Designing a nanobody against a salmonid rapsyn-type protein

A glycine, the one residue without a side chain, lies among bulkier neighbors on the mostly helical surface considered here. The target is a rapsyn myristoylation/linker region N-terminal domain-containing protein from Salmonidae, possibly just one domain of it. All structures and binding outcomes below are computed, and none has been measured.

Target sequence: MGQDQTKQQVEKGLKLYQANQTDKALHVWTKVLEKTSDPGGKFRVLGCLITAHSEMGKYKEMLKVKQRERESPCQIH

Starting nanobody: QVQLVESGGGLVQAGGSLRLSCAASGFTADILNIYWYRQAPGKEREWVAAIYLGLGSIRYADSVKGRFTISRDNAKNTVYLQMNSLKPEDTAVYYCNVLSLLPDYRVENYWGQGTQVTVSA

Predicted starting complex, target first:
């Protein structure tokens, strides 16, 4: 999936999410994450997925995304 | 070195107002989510408010809706919590919490040290 298609699909997901079609938005963004070869697009779509799961109160879904990338410990004094 | 510093807490009478600030410094990572949490003595930390920057939405816990307002000053990297119509049950240490996404796709979670809010009858 190239840069232009990645951008179009990310925006499609945003419109779906704003229209309260959240499951469809997540589906669109998950396909982008799996198929994109565009690093900037991958970064953007991962941000959308993490933010959307957080807003929907699905913190454990966000932890599954973090398991692909090790999270640094929270800094506490 | 990333730091979150809360300020603006204090003692206030029921019905009063306070404005909390959370100043973020020392990092260049993209911020995804900004939260306020609070913890009363002997209770678990509870979520209060959120800004979901990637989606442009704001959410509140039911217990604070209509009384608290979260906002952000992008120029100063500062988040605010305006607390109106305060009740004794709002007494707690208030924490800001930031979730950021690094360029290497790692997610980092930062907490401030907290600011005490005490609401007297």
């Amino acid at each position: 999936m190239g840069q232009d298609q990645t951008k179009q699909q990310v925006e499609k997901g945003l419109k779906l999410y704003q229209a309260n079609q959240t499951d469809k938005a997540l589906h669109v963004w998950t396909k982008v994450l799996e198929k994109t070869s565009d690093p900037g697009g991958k970064f953007r779509v991962l941000g959308c997925l993490i933010t959307a799961h957080s807003e929907m109160g699905k913190y454990k879904e966000m932890l599954k995304v973090k398991q692909r990338e090790r999270e640094s410990p929270c800094q506490i004094h | 070195q990333v730091q979150l510093v809360e300020s603006g807490g204090g003692l206030v009478q029921a019905g009063g107002s306070l404005r909390l600030s959370c100043a973020a410094s020392g990092f260049t990572a993209d911020i995804l989510n900004i939260y306020w949490y609070r913890q009363a003595p002997g209770k678990e930390r509870e979520w209060v408010a959120a800004i979901y920057l990637g989606l442009g939405s704001i959410r509140y816990a039911d217990s604070v809706k209509g009384r608290f307002t979260i906002s952000r000053d992008n120029a100063k990297n500062t988040v605010y919590l305006q607390m109106n119509s305060l009740k004794p049950e709002d007494t707690a240490v208030y924490y800001c919490n930031v979730l950021s996404l690094l360029p290497d796709y790692r997610v980092e979670n930062y907490w401030g040290q907290g600011t005490q809010v005490t609401v007297s009858a």

Numbering is sequential along each chain. Every change is to the nanobody, whose binding loops are CDR1, CDR2 and CDR3. Each variant is made from and compared with the template, the best design so far.

What follows from changing tyrosine 35 to glutamate in CDR1 and serine 57 to histidine in CDR2?

Prediction: The pair is expected to help. Tyr35 only grazes the target's Ser54, whereas Glu35 forms a salt bridge with its Lys58. His57 keeps the serine's hydrogen bond to target Glu55 and also rests against that residue and Tyr17. The pose shifts, and either change could be responsible for the gain. This variant becomes the template.

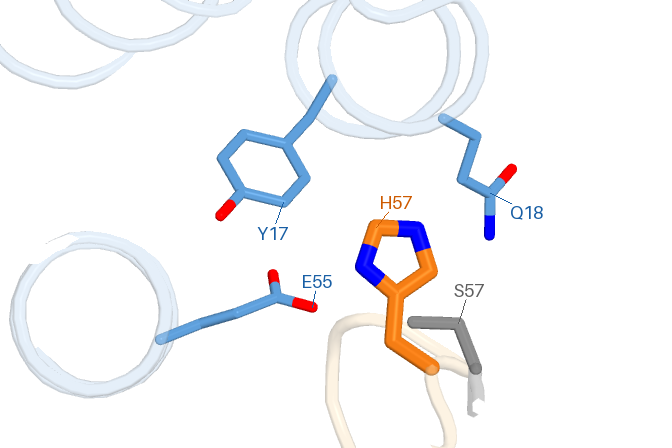
Serine 57 to histidine near target Tyr17, Gln18 and Glu55, with the old side chain gray, the new one orange and target residues blue. Dashes in these pictures mark polar contacts in a single prediction; some don't hold up in repeat predictions, and the text doesn't count them.

How does the template respond to leucine 32 to glycine in CDR1, with leucine 99 to asparagine in CDR3?

Prediction: The variant is predicted to bind far worse and has no reliable pose. Leu32 covers the target's Gly47 and Ile50, while Leu99 only brushes Ile50. A glycine in a helix leaves room for a partner's side chain, and Gly32 has none to offer.

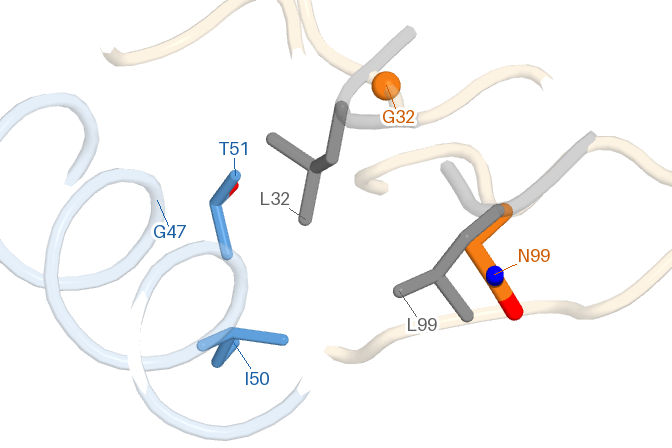
Leucine 32 to glycine and leucine 99 to asparagine, overlaid on the earlier pose by target Gly47 and Ile50.

What about tyrosine 52 to arginine in CDR2 and leucine 101 to tyrosine in CDR3?

Prediction: These are predicted to be very damaging, and the modelled placement is uncertain. Tyr52 lies across the target's Thr51, Ser54 and Glu55, and Leu101 meets its Phe43 and Leu46. Losing a flat ring at one spot or crowding the other could explain the result.

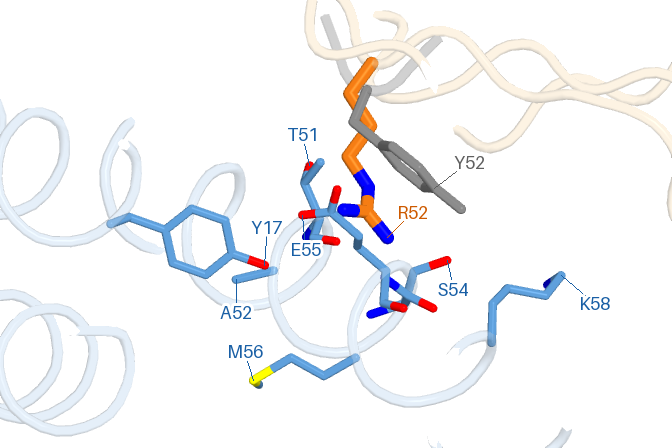
Tyrosine 52 to arginine, overlaid on the earlier pose by target Thr51, Ser54 and Glu55.

Suppose asparagine 33 goes to aspartate in CDR1 and tyrosine 105 to glycine in CDR3. What then?

Prediction: This is a much poorer predicted binder, with no dependable pose. Asn33 hydrogen-bonds to the target's Ser54, and aspartate trades its amide for a charge. Glycine removes the ring that covers target Lys42, Phe43 and Leu46.

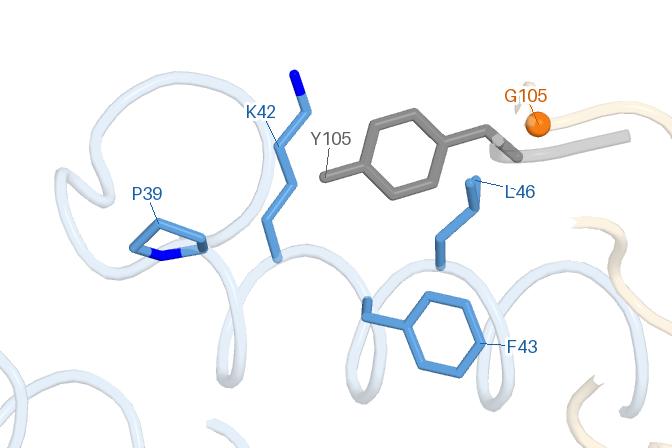
Tyrosine 105 to glycine, overlaid on the earlier pose by target Lys42, Phe43 and Leu46.

What comes of aspartate 30 to tyrosine in CDR1, together with leucine 101 to methionine?

Prediction: Both are predicted to be tolerated, with about the same binding. Tyr30 touches the target's Phe43 as aspartate does, and the flexible, hydrophobic Met101 takes over leucine's contacts with Phe43 and Leu46. Elsewhere, Leu55 loses a backbone hydrogen bond to target Gln18, and Val107 leaves target Ile50. The template stays.

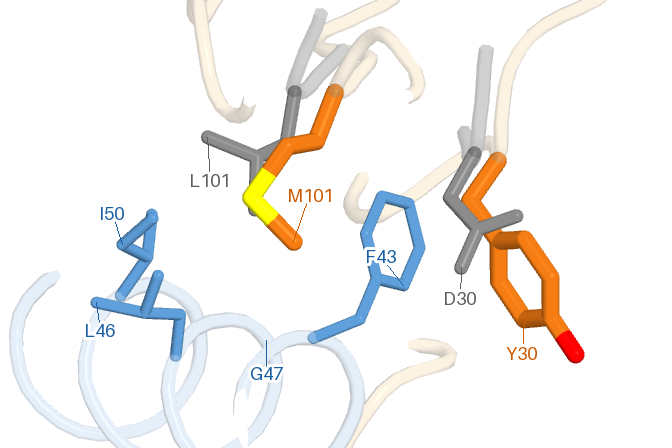
Aspartate 30 to tyrosine and leucine 101 to methionine near target Phe43 and Leu46, with the old binder overlaid on the new pose.

How does CDR2 fare with tyrosine 52 to histidine and leucine 55 to valine?

Prediction: The changes are expected to hurt badly, leaving no trustworthy pose. Leu55 nestles among the target's Tyr17, Trp29, Thr51 and Ala52, and Tyr52 spans the neighboring stretch of helix. Both replacements are smaller, and this variant cannot separate their effects.

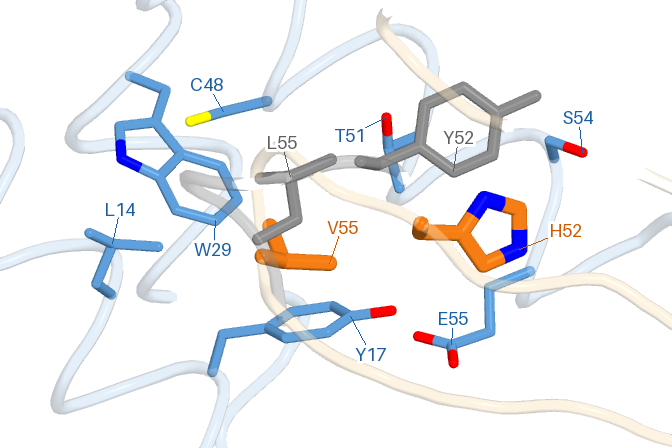
Tyrosine 52 to histidine and leucine 55 to valine near target Tyr17, Trp29, Thr51 and Glu55.

What is the effect of leucine 32 to isoleucine and glutamate 35 to aspartate?

Prediction: Binding is predicted to be far worse, and the complex cannot be modelled with confidence. Isoleucine branches nearer the backbone and may fit poorly over target Gly47, while the shorter aspartate may not reach target Lys58. Similar chemistry does not guarantee a similar fit.

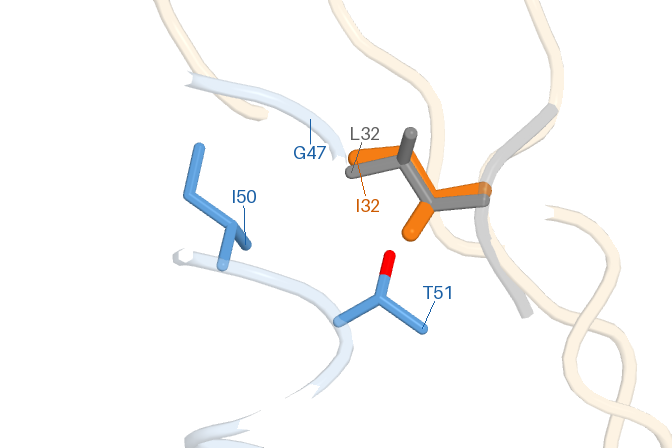
Leucine 32 to isoleucine, overlaid on the earlier pose by target Gly47, Ile50 and Thr51.

And glutamate 35 to tryptophan, with leucine 55 to arginine?

Prediction: This variant is predicted to bind worse, and its pose is unresolved. Tryptophan cannot form the salt bridge to target Lys58. Arginine brings a charge to the largely hydrophobic niche by target Tyr17 and Trp29, which is probably costly.

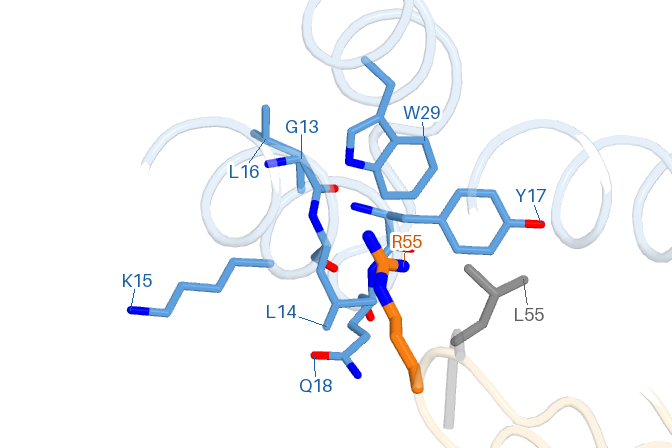
Leucine 55 to arginine, overlaid on the earlier pose by target Leu14, Tyr17 and Trp29.

What happens in CDR3 with leucine 102 to glycine and tyrosine 105 to valine?

Prediction: The pair is predicted to be severely damaging, with no credible pose. Leu102 only skims the target's Phe43, so the likelier cause is that valine cannot span target Lys42, Phe43 and Leu46 as tyrosine does. Glycine may also loosen the loop.

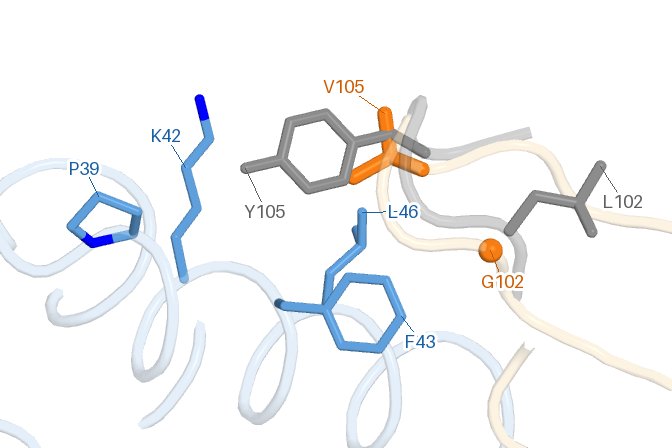
Leucine 102 to glycine and tyrosine 105 to valine, overlaid on the earlier pose by target Lys42, Phe43 and Leu46.

How does leucine 55 to valine do alongside histidine 57 to arginine?

Prediction: The combination is predicted to be advantageous. Val55 keeps leucine's contacts and adds the target's Cys48. Arg57 still lies against target Tyr17, but now forms a salt bridge with Glu55 and a hydrogen bond to Asn20. Valine can evidently fit here, which casts suspicion on His52 in the earlier pairing. Both changes enter the template.

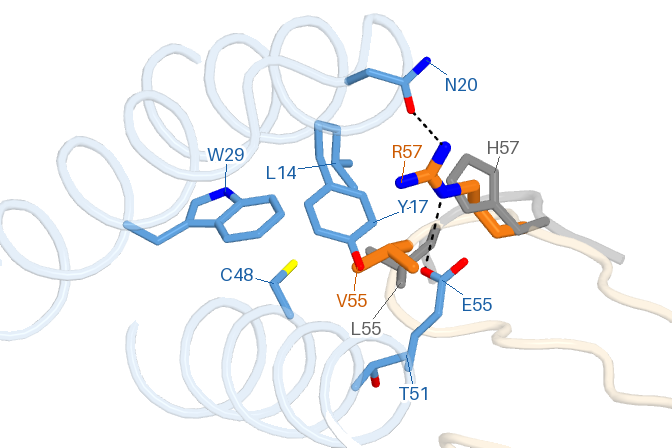
Leucine 55 to valine and histidine 57 to arginine near target Tyr17, Asn20, Cys48 and Glu55.

What do leucine 32 to histidine and tyrosine 105 to leucine bring?

Prediction: They make a far poorer predicted binder. His32 stays over the target's Gly47 but exchanges Ile50 for Phe43. Leu105 holds only target Leu46, giving up Lys42 and Phe43. New contacts from Val55 to target Leu14 and Leu99 to target Ile50 apparently do not compensate.

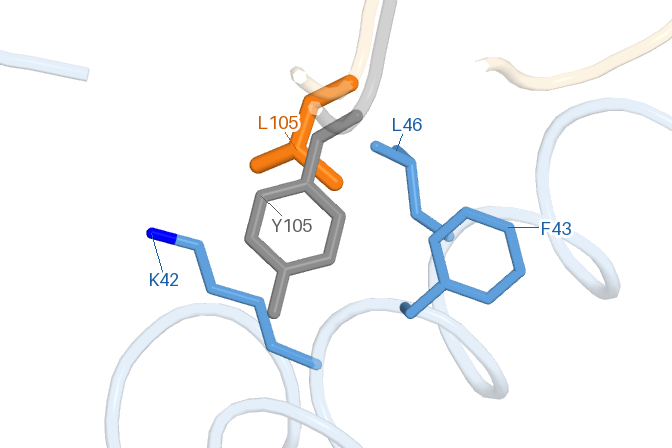
Tyrosine 105 to leucine near target Lys42, Phe43 and Leu46, with the old binder overlaid on the new pose.

What if CDR2 takes glycine 54 to phenylalanine and glycine 56 to asparagine?

Prediction: The variant is predicted to bind better. Both glycines make only glancing contact. Phe54 settles against the target's Arg44, Gly47, Cys48 and Thr51, plausibly filling vacant space. Asn56 makes a backbone hydrogen bond to target Gln18, and Val55 gains target Leu14. The pair shares the credit and is carried forward.

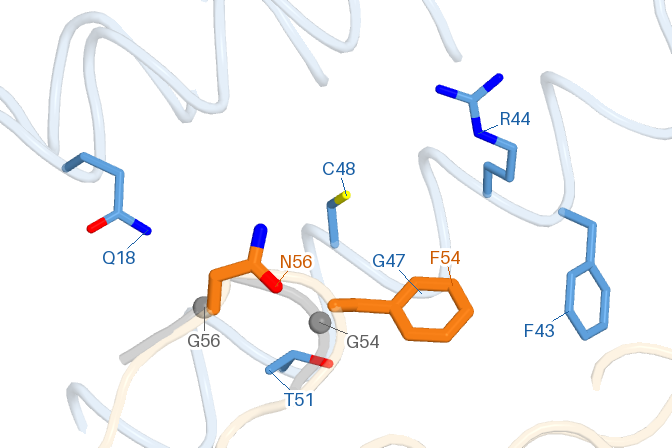
Glycine 54 to phenylalanine and glycine 56 to asparagine near target Gln18, Arg44, Gly47, Cys48 and Thr51.

Where do leucine 32 to phenylalanine and leucine 101 to valine lead?

Prediction: They are expected to hurt greatly. Phe32 keeps the target's Gly47 but loses Ile50. Val101 seems too short for target Phe43 and Leu46, and merely grazes Ile50. CDR2 is affected too, as Phe54 loses target Cys48 and Thr51, and Val55 loses target Trp29.

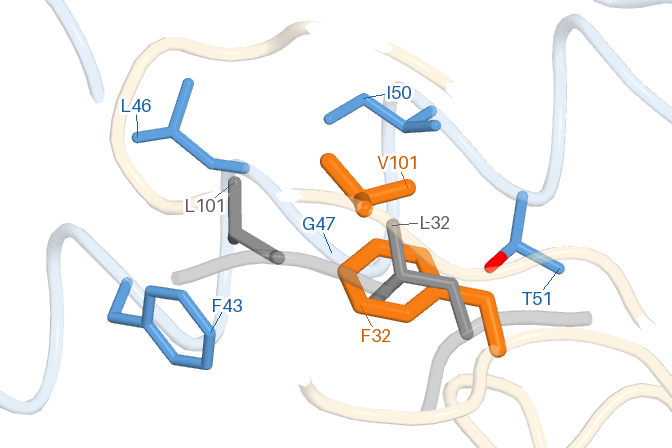
Leucine 32 to phenylalanine and leucine 101 to valine near target Phe43, Leu46, Gly47 and Ile50.

What results when leucine 32 to phenylalanine is paired with tyrosine 52 to arginine?

Prediction: This is a poorer predicted binder. Arg52 gains a salt bridge with the target's Glu55, but the pose shifts and Phe32 touches Ile50 without Gly47. Asn33 loses its hydrogen bond to target Ser54, and Phe54 and Val55 swap some contacts for others. An added salt bridge need not outweigh a disturbed fit.

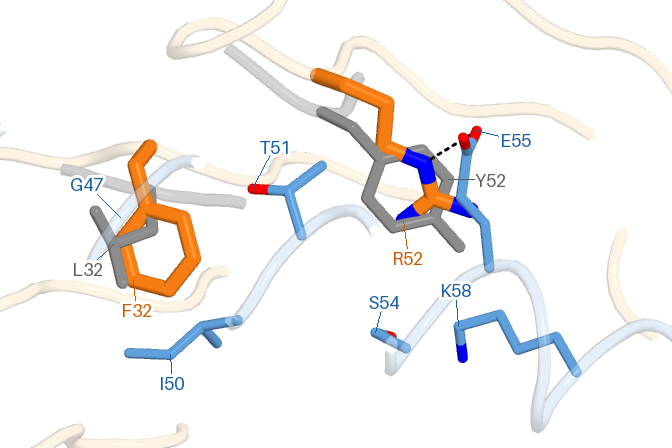
Tyrosine 52 to arginine and leucine 32 to phenylalanine near target Ile50, Thr51, Glu55 and Lys58.

How about valine 55 to leucine and tyrosine 105 to arginine?

Prediction: These are predicted to be highly damaging. Leu55 occupies much the same niche as valine, though Phe54 loses target Thr51 and Arg57 loses its bond to target Asn20. Arg105 gives up target Phe43 and sets a positive charge beside target Lys42. Since earlier templates carry Leu55, the arginine is the stronger suspect.

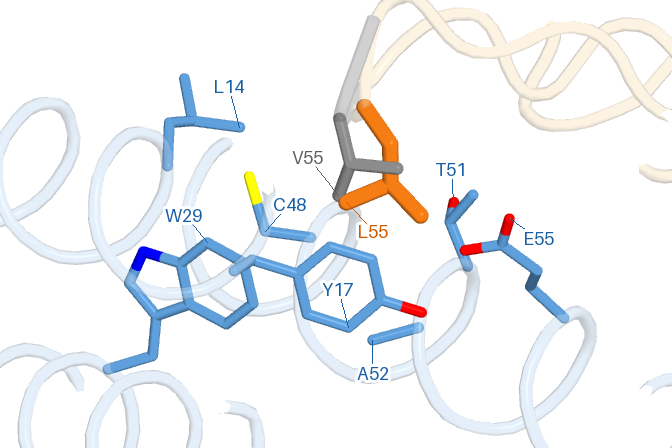
Valine 55 to leucine near target Leu14, Tyr17, Trp29 and Ala52.

What does CDR1 make of aspartate 30 to methionine and leucine 32 to serine?

Prediction: The variant is predicted to bind worse. Met30 keeps the contact with the target's Phe43. Ser32 and Asn33 both gain hydrogen bonds to target Thr51, but leucine's cover over Gly47 and Ile50 is gone. Polar bonds seem a poor substitute for it.

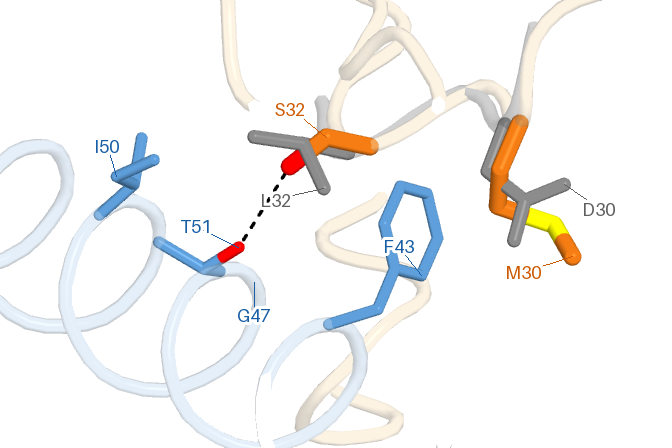
Aspartate 30 to methionine and leucine 32 to serine near target Phe43, Gly47, Ile50 and Thr51.

What follows from glutamate 35 to tyrosine and phenylalanine 54 to methionine?

Prediction: The pair is predicted to be tolerated, with no clear difference, so the template stays. Met54 meets the same target residues as phenylalanine. Tyr35 gives up the salt bridge to target Lys58, and framework Tyr37 loses its hydrogen bond to that lysine. The contacts do not explain why this costs so little, but the bridge appears dispensable here.

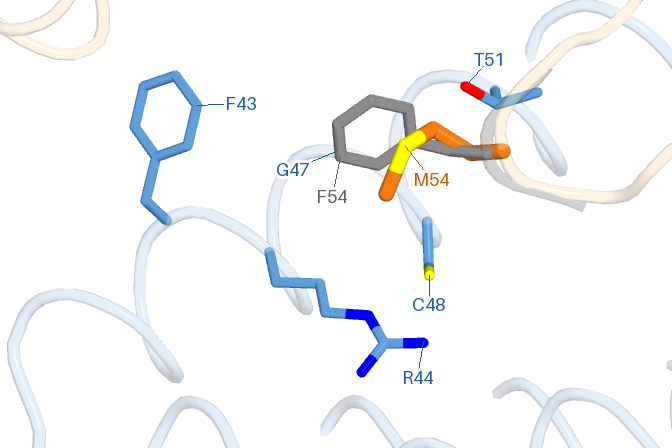
Phenylalanine 54 to methionine near target Arg44, Gly47, Cys48 and Thr51.

The best design overall is the template carrying Glu35, Phe54, Val55, Asn56 and Arg57. It is predicted to bind far better than the starting nanobody, and its interface is modelled with confidence.

Final nanobody: QVQLVESGGGLVQAGGSLRLSCAASGFTADILNIEWYRQAPGKEREWVAAIYLFVNRIRYADSVKGRFTISRDNAKNTVYLQMNSLKPEDTAVYYCNVLSLLPDYRVENYWGQGTQVTVSA

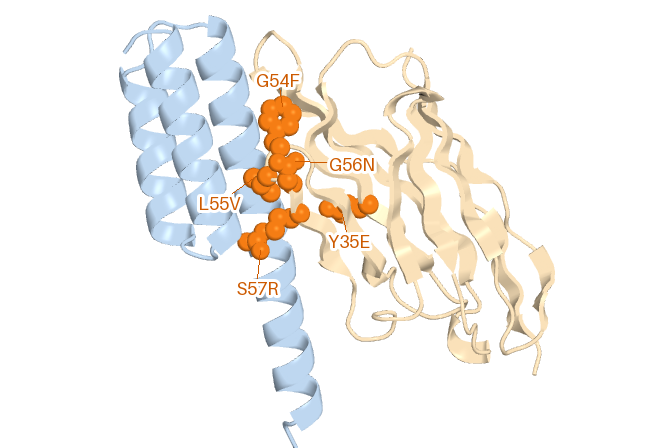
The final complex, with the target pale blue, the nanobody pale orange and side chains that differ from the start as orange spheres.

What does this target want from a binder? Because changes come in pairs, each preference is an inference. The predictions favor keeping Leu32 over the target's Gly47 and Ile50, Tyr52 along its Thr51, Ser54 and Glu55, and Tyr105 across its Lys42, Phe43 and Leu46. Every variant replacing one of these is a poorer predicted binder.

They also favor leucine or methionine at nanobody position 101, a large hydrophobic side chain at 54, and valine or leucine at 55 beside target Tyr17 and Trp29. Among polar contacts, they favor Asn33 at target Ser54, Asn56 at target Gln18, and Arg57 joining Arg59 at target Glu55. Glu35 suits target Lys58 but seems optional, and position 30 appears permissive. The things to avoid are shortening the side chains at 32, 101 and 105, burying a charge at 55, and placing a positive charge next to the target's Lys42.